# Mutating a minibinder against a Clostridium DUF2290 protein

Target, a DUF2290 domain-containing protein from Clostridium: MNPKNVLKEVTNITMELVRIGLADEFSIPILNNNSVSWSGCKDLSISMRNIPYKEIYKKIISDKSFNFKFPDGGVIQLLYHFDNEELIKHRLAFFPSPDFEEFQNNPEIYENDEIYGDVVDKQVMPVIVRIDYDKNEVESELHHPYCHLTLGQYKNCRIPVDKPISPKQFITFILENFYYVPTRAFLEYDFKKYVDDVESNMHEEDMSKIHLKIV

Starting binder, 92 residues: GSYEIEKKRFVQLKSFLKEQFKSMNGEMDSEDIYDLFKNLLKLFGFDDEIDEDELREKVDNFDISKVSVEKLYNFFMDIYVELANKRRRRRR

Predicted starting complex, target first:
Amino acid sequence: MNPKNVLKEVTNITMELVRIGLADEFSIPILNNNSVSWSGCKDLSISMRNIPYKEIYKKIISDKSFNFKFPDGGVIQLLYHFDNEELIKHRLAFFPSPDFEEFQNNPEIYENDEIYGDVVDKQVMPVIVRIDYDKNEVESELHHPYCHLTLGQYKNCRIPVDKPISPKQFITFILENFYYVPTRAFLEYDFKKYVDDVESNMHEEDMSKIHLKIV
Amino acid sequence: GSYEIEKKRFVQLKSFLKEQFKSMNGEMDSEDIYDLFKNLLKLFGFDDEIDEDELREKVDNFDISKVSVEKLYNFFMDIYVELANKRRRRRR
Repeated sequence: MNPKNVLKEVTNITMELVRIGLADEFSIPILNNNSVSWSGCKDLSISMRNIPYKEIYKKIISDKSFNFKFPDGGVIQLLYHFDNEELIKHRLAFFPSPDFEEFQNNPEIYENDEIYGDVVDKQVMPVIVRIDYDKNEVESELHHPYCHLTLGQYKNCRIPVDKPISPKQFITFILENFYYVPTRAFLEYDFKKYVDDVESNMHEEDMSKIHLKIV
Repeated sequence: GSYEIEKKRFVQLKSFLKEQFKSMNGEMDSEDIYDLFKNLLKLFGFDDEIDEDELREKVDNFDISKVSVEKLYNFFMDIYVELANKRRRRRR
């Protein structure tokens, strides 16, 4: 996995989502100081603060601190950091809309809008989905996976993932699980693969636990 | 899209070329330019109208020895205008 190919893959995904109408807004993907991120990327520490999710989301929106935004208000952050062409860290995140305010207040208008087709109840509970990789992660609390999935605002949620993942793998995961209804009719969308699979570096301890295998 | 959508896309085009060229340290080969242009044509809704062999031939003949944001912009605009004219004729 190298910086240039990650930039190409993020760029392709972003433009494909614009083409098929699943990206309302986007930021220009950039490579700067060995990091692949987005134009105007600033301090990401706000998403780590112990504050209400609605305030985190509001700040992300006001700063335009995302790669792209889905029509329902969900946003994606894709950050990769390299040293000498080697991946050392990634921070991949999906921040769903906190309350679907317009949908919740006007259900008749959006009755046939497929962007909400995966939502079971009008009062949805937003769950942050993050897949973080840190090659230099050493000694943390209960679990020391180099790559892990975190759900919601649970500081010790570190579900092992067997290897760092590409932008395409993360976006496919989000679409299949949170935007299945709007995407099931678009078998024609095409995310070009620029990033080769990396070798697993999962700790032997984590192999015996419930974990995600990237295929 | 509408006239206002296309106007917004042209403002984005200039910024997009500048940021992507800078991200590549001003070192873009023919494959980089080809990939970038295919993605930019998706922004304008011309991806299904691209003759990929023709686009690759044009990019391969583009002089990359002194690539600049202005040269990339002018080159893309030549391609865009050609595609826009073909689309206008087909709608008649």

The target site combines a helical face running from Lys4 to Arg19, the strand residue Phe26, a loop from Ile28 to Leu31, and more distant loop residues such as Lys192 and Tyr194. The binder meets it mainly with its first two helices.

Every structure and effect here is a computer prediction, with no binding measurement behind it. All mutations are in the binder, and each mutant is compared with the template, the best design so far.

## 1. Asn39→Leu, Lys42→Phe

Is this mutant predicted to be a gain, a loss or neutral for binding? A large loss. In the template's second helix, Asn39 hydrogen-bonds to target Asn12 and Lys42 forms a salt bridge with target Glu16. Neither hydrophobic replacement can make those bonds, a possible explanation, but the mutant has no reliable placement from which to read new contacts.

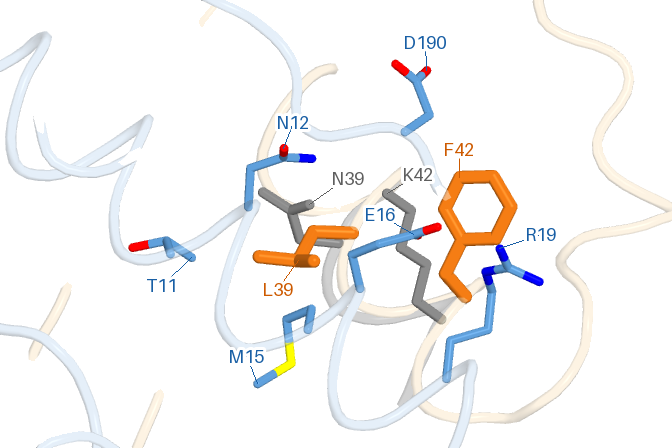
Asn39→Leu and Lys42→Phe are overlaid on the template's pose near target Asn12, Met15 and Glu16, with old side chains gray, new ones orange and target residues blue. Throughout, dashed lines are the polar contacts of just the one model drawn; the description keeps to bonds found in a majority of the models.

## 2. Arg9→Gln, Gln12→Arg, Ser23→Met, Asp47→Leu

In what direction, if any, would these mutations move predicted binding? Sharply downward, with no dependable pose. The template's Gln12 rests against target Phe26, Ser23 hydrogen-bonds to the backbone of target Leu31, and Asp47 pairs with target Arg19; Arg9 has no lasting contact. Removing the serine hydroxyl may matter, though it is not tested separately.

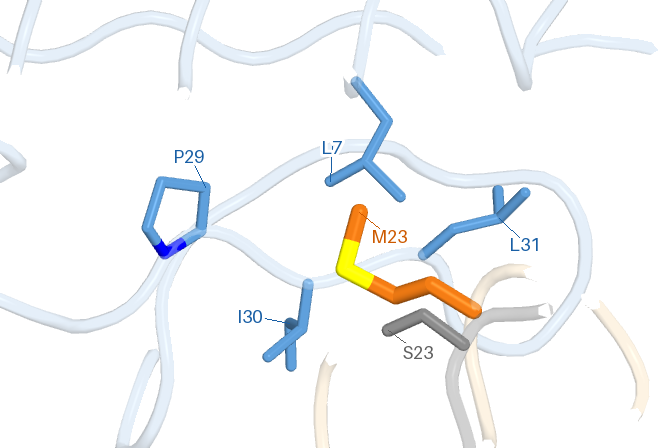
Ser23→Met is overlaid on the template's pose beside target Pro29, Ile30 and Leu31.

## 3. Phe16→Leu, Gln20→Tyr

Would this pair strengthen the binder's modelled grip? No, it greatly weakens it and leaves the pose uncertain. In the first helix, Phe16 nestles among target Thr11, Met15, Phe26, Ile28 and Pro29, while Gln20 hydrogen-bonds to target Thr11 and the Pro29 backbone. Leucine may underfill this patch, and tyrosine cannot mimic glutamine's amide.

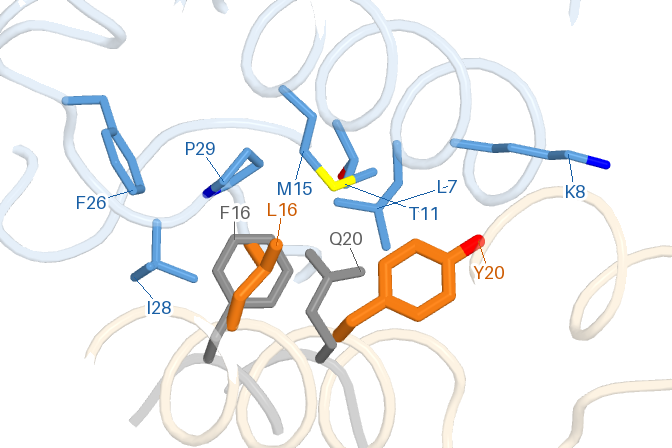
Phe16→Leu and Gln20→Tyr appear with target Thr11, Met15, Phe26 and Pro29.

## 4. Gln20→Trp, Asp32→Leu

Does the prediction count this mutant as gain, loss or neutral? A heavy loss, without a trustworthy pose. Bulky tryptophan replaces Gln20's hydrogen-bonding amide, and leucine removes the charge that pairs Asp32, in the second helix, with target Lys8. Either could be responsible.

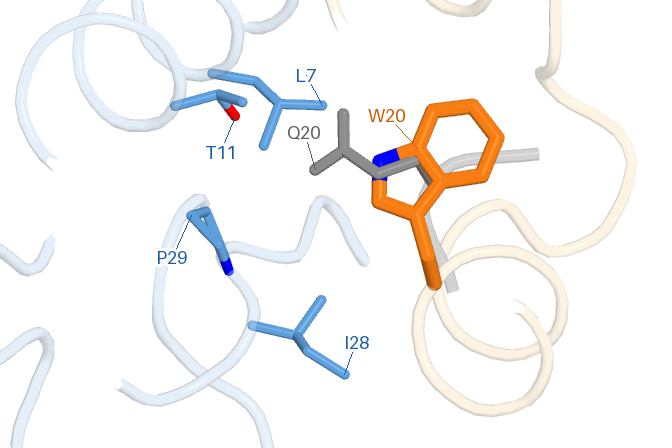
Gln20→Trp appears with target Leu7, Thr11 and Pro29.

## 5. Arg9→Phe, Phe16→Leu, Gln20→Glu, Lys42→Gln

Which way, if at all, is binding expected to move? Far downward, and the binder's position is unresolved. Glutamate keeps Gln20's shape but cannot donate a hydrogen bond to the target backbone. Phe16's ring and Lys42's salt bridge also go, so the cause remains ambiguous.

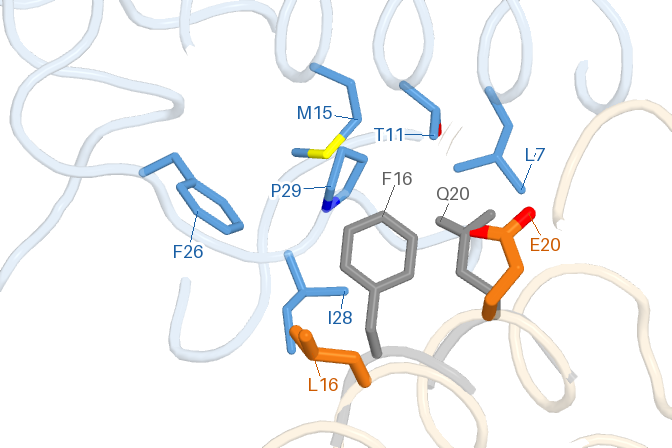
Phe16→Leu and Gln20→Glu are overlaid on the template's pose near target Thr11, Phe26 and Pro29.

## 6. Ser15→Gly, Lys42→Phe

Would these mutations tighten the predicted hold? No, they loosen it considerably. Phe42 lies against target Glu16 and Arg19, giving up lysine's salt bridge and its contact with target Met15. The pose shifts, and binder Gln12 leaves target Phe26. Position 15 only grazes target Ile28 before and after, but flexible glycine might destabilize the first helix.

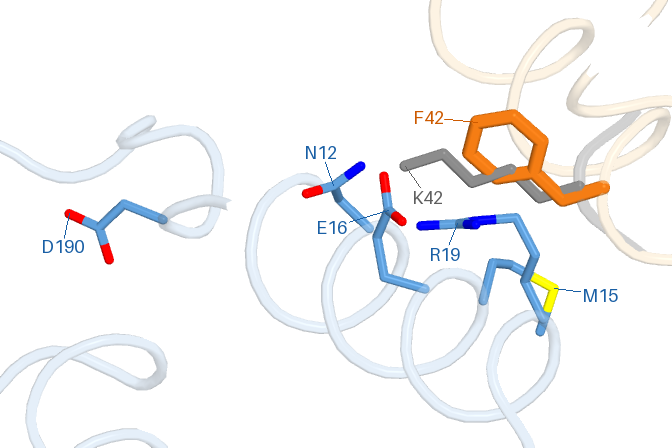
Lys42→Phe appears with target Met15, Glu16 and Arg19.

## 7. Met24→Phe, Lys42→Phe

Gain, loss or neutral for computed binding? A gain, and this mutant becomes the template. In the first helix, Met24 touches only target Lys4, whereas Phe24 also reaches Leu7 and Lys8. Phe42 retains contact with target Met15 and Arg19, and binder Asp29 gains a salt bridge to target Lys4.

The rings plausibly suit the greasy stems of these long target side chains. Phe42 also occurs in mutants 1 and 6, so its partner mutation seems to matter, but neither change is tested alone.

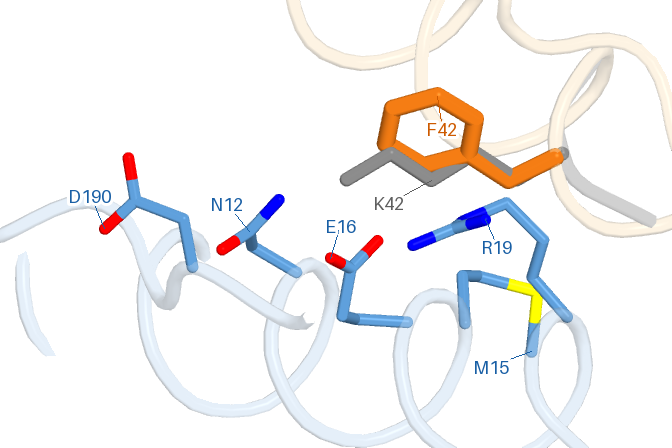
Lys42→Phe appears with target Asn12, Met15, Glu16 and Arg19.

## 8. Gln20→Tyr, Asp29→Asn, Asp32→Glu, Asn39→Leu

Where would these mutations take predicted binding? Steeply downward. Tyr20 loses glutamine's hydrogen bonds, Asn29 and Glu32 lose the salt bridges to target Lys4 and Lys8, and Leu39 trades the bond to target Asn12 for contact with Ile28. The binder shifts, pulling Phe16 off target Thr11 and Phe26. Even keeping the charge at position 32 does not preserve its pairing here.

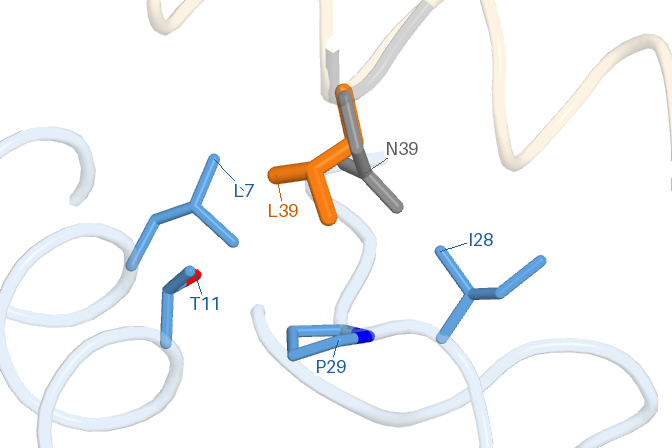
Asn39→Leu appears near target Thr11 and Ile28, with the old binder overlaid on the new pose.

## 9. Asp47→Leu, Ile50→Leu

Would these loop mutations firm up the modelled grip? No, it becomes much weaker. Leu47 still touches target Arg19 but cannot form aspartate's salt bridge, which may contribute. Position 50 has no stable target contact either way, although an effect on loop shape is possible.

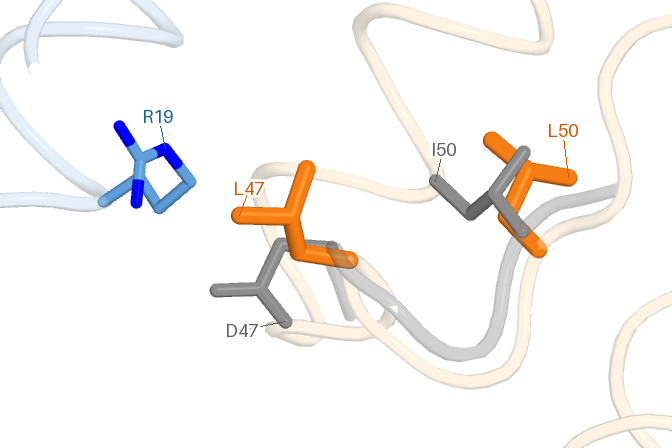
Asp47→Leu and Ile50→Leu appear with target Arg19.

## 10. Lys14→Leu, Phe24→Met, Asp35→Glu, Phe42→Lys

Should this mutant be called a predicted gain, loss or neutral change? A large loss. Met24 merely brushes target Leu7, and Lys42 makes no lasting contact. Glu35 loses Asp35's salt bridges to target Lys8 and Lys192 and its hydrogen bond to Tyr194. Position 14 stays out of contact. Undoing both phenylalanines and lengthening the acid could each contribute.

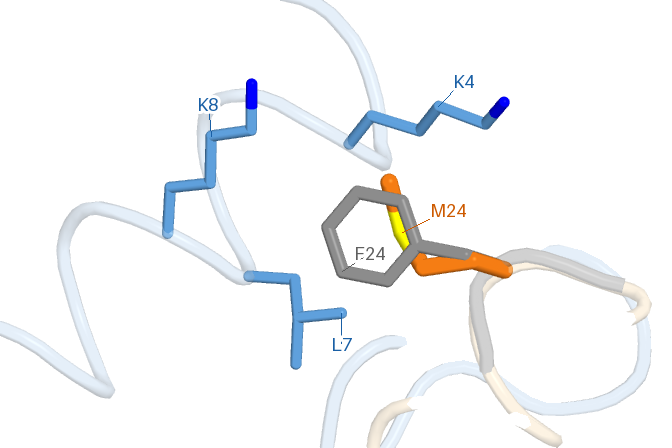
Phe24→Met appears with target Lys4, Leu7 and Lys8.

## 11. Ser15→Asn, Lys38→Val, Leu43→Met, Asp47→Trp

In which direction, if any, does computed binding go? Upward, and these mutations all enter the template. Like the leucine it replaces, Met43 in the second helix touches target Met15 and Phe26. Asn15 still only skims target Ile28, and position 38 makes no steady contact.

Trp47 lies against target Arg19 without a salt bridge, and binder Asp29 loses its pairing with target Lys4. A broad aromatic ring may suit arginine better than leucine does, but the contacts do not clearly explain the gain.

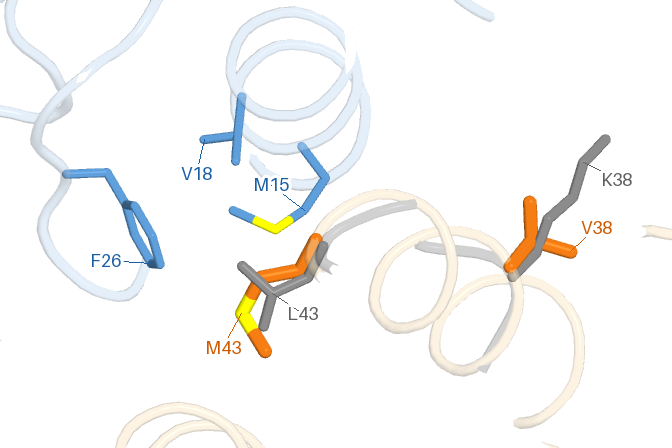
Leu43→Met and Lys38→Val appear with target Met15, Val18 and Phe26.

## 12. Glu6→Asp, Asn74→Asp

Would this pair strengthen the expected grip? No, binding stays roughly where it was, and the template is kept. These positions, in the first and fourth helices, have no sustained target contact before or after, consistent with the outcome.

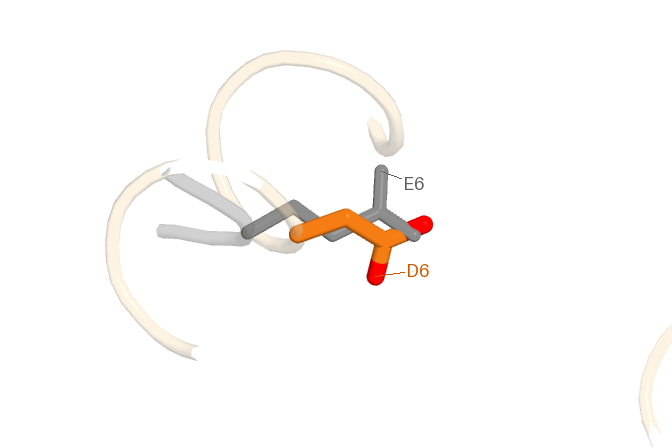
Glu6→Asp appears with no target residue close enough to draw.

## 13. Asn39→Leu, Phe46→Leu

Is the modelled result a gain, a loss or neutral? A loss. Leu39 gives up the hydrogen bond to target Asn12 and sits among Thr14, Met15, Val18 and Phe26, while position 46 loses its faint contact with target Arg19. In the shifted pose, binder Glu27 and Asp29 gain salt bridges, but Phe16 leaves target Thr11 and Met15. Asn39 may help hold the binder in register.

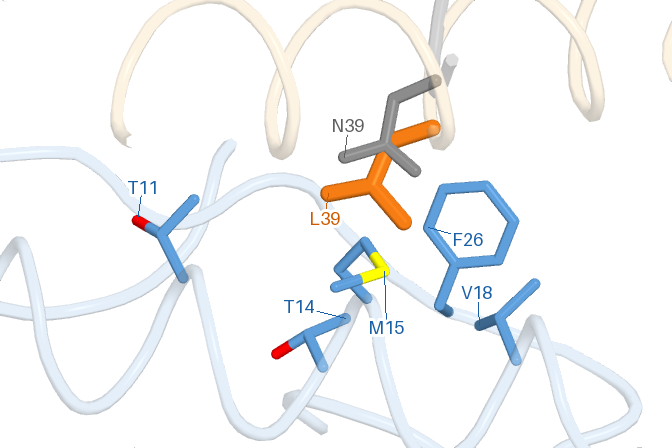
Asn39→Leu appears near target Thr14, Met15, Val18 and Phe26, with the old binder overlaid on the new pose.

## 14. Glu19→Asp, Gln20→Tyr, Phe42→Glu, Trp47→Tyr

How, if at all, would predicted binding move? Strongly downward. Glu42 puts a negative charge beside target Glu16, where repulsion is likely. Tyr20 lacks glutamine's hydrogen bonds, and Tyr47 no longer touches target Arg19. Asp19 gains a hydrogen bond to target Ser39 but loses Ile30, and binder Phe16 slips off target Phe26 and Pro29.

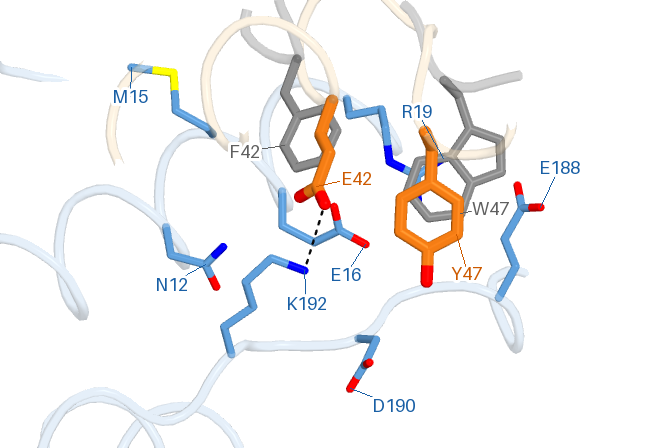
Phe42→Glu and Trp47→Tyr appear with target Glu16, Arg19 and Asp190.

## 15. Arg9→Ile, Phe24→Val, Phe42→Leu, Leu43's successor Met43→Gln

Would these mutations improve the computed hold? No, they weaken it greatly, leaving no credible pose. Arg9 has only marginal contacts in the template. Smaller side chains replace the rings against target Leu7 and Arg19, and a polar amide replaces the methionine beside target Met15 and Phe26, so lost hydrophobic contact is a reasonable suspect.

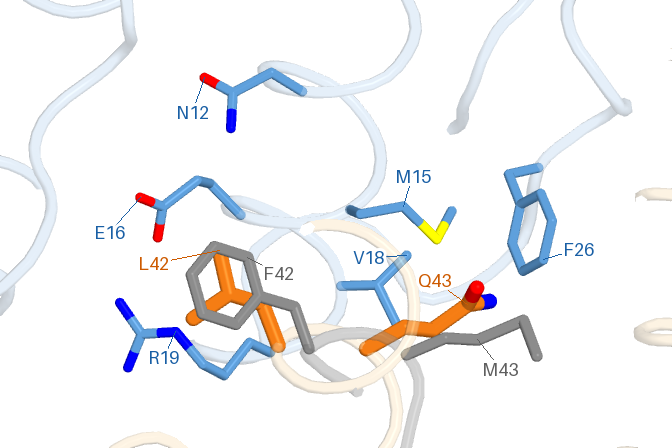
Phe42→Leu and Met43→Gln are overlaid on the template's pose near target Met15, Arg19 and Phe26.

## What the target wants

The best design is mutant 11: GSYEIEKKRFVQLKNFLKEQFKSFNGEMDSEDIYDLFVNLLFMFGFWDEIDEDELREKVDNFDISKVSVEKLYNFFMDIYVELANKRRRRRR

It carries Ser15→Asn, Met24→Phe, Lys38→Val, Lys42→Phe, Leu43→Met and Asp47→Trp. Its interface is modelled with confidence, and its predicted binding is far better than the starting binder's.

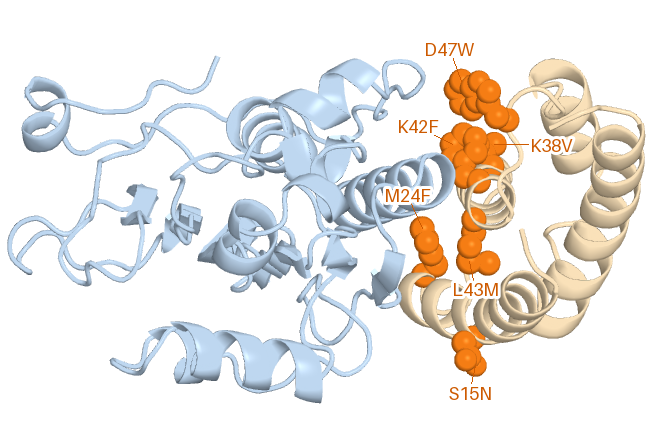
The final complex shows the target in pale blue, the binder in pale orange and side chains that differ from the start as orange spheres.

The predictions favor a hydrophobic center, with binder Phe16 and Met43 against target Met15 and Phe26. Around it they favor aromatic rings: Phe24 by target Lys4, Leu7 and Lys8, and Phe42 and Trp47 by target Arg19.

They also favor compact polar partners: Gln20 for target Thr11 and the Pro29 backbone, Ser23 for the target's Leu31 backbone, Asn39 for target Asn12, and aspartates at 32 and 35 for target Lys8. Binder Gln12 and Glu19 add contacts with target Phe26 and with Ile28 and Ile30, respectively.

Because the mutations come in groups, single-position preferences remain inferences. With that limit, the predictions argue against replacing Gln20 or Asn39, shrinking the interface rings, lengthening the aspartates, or placing an acid at position 42 beside target Glu16.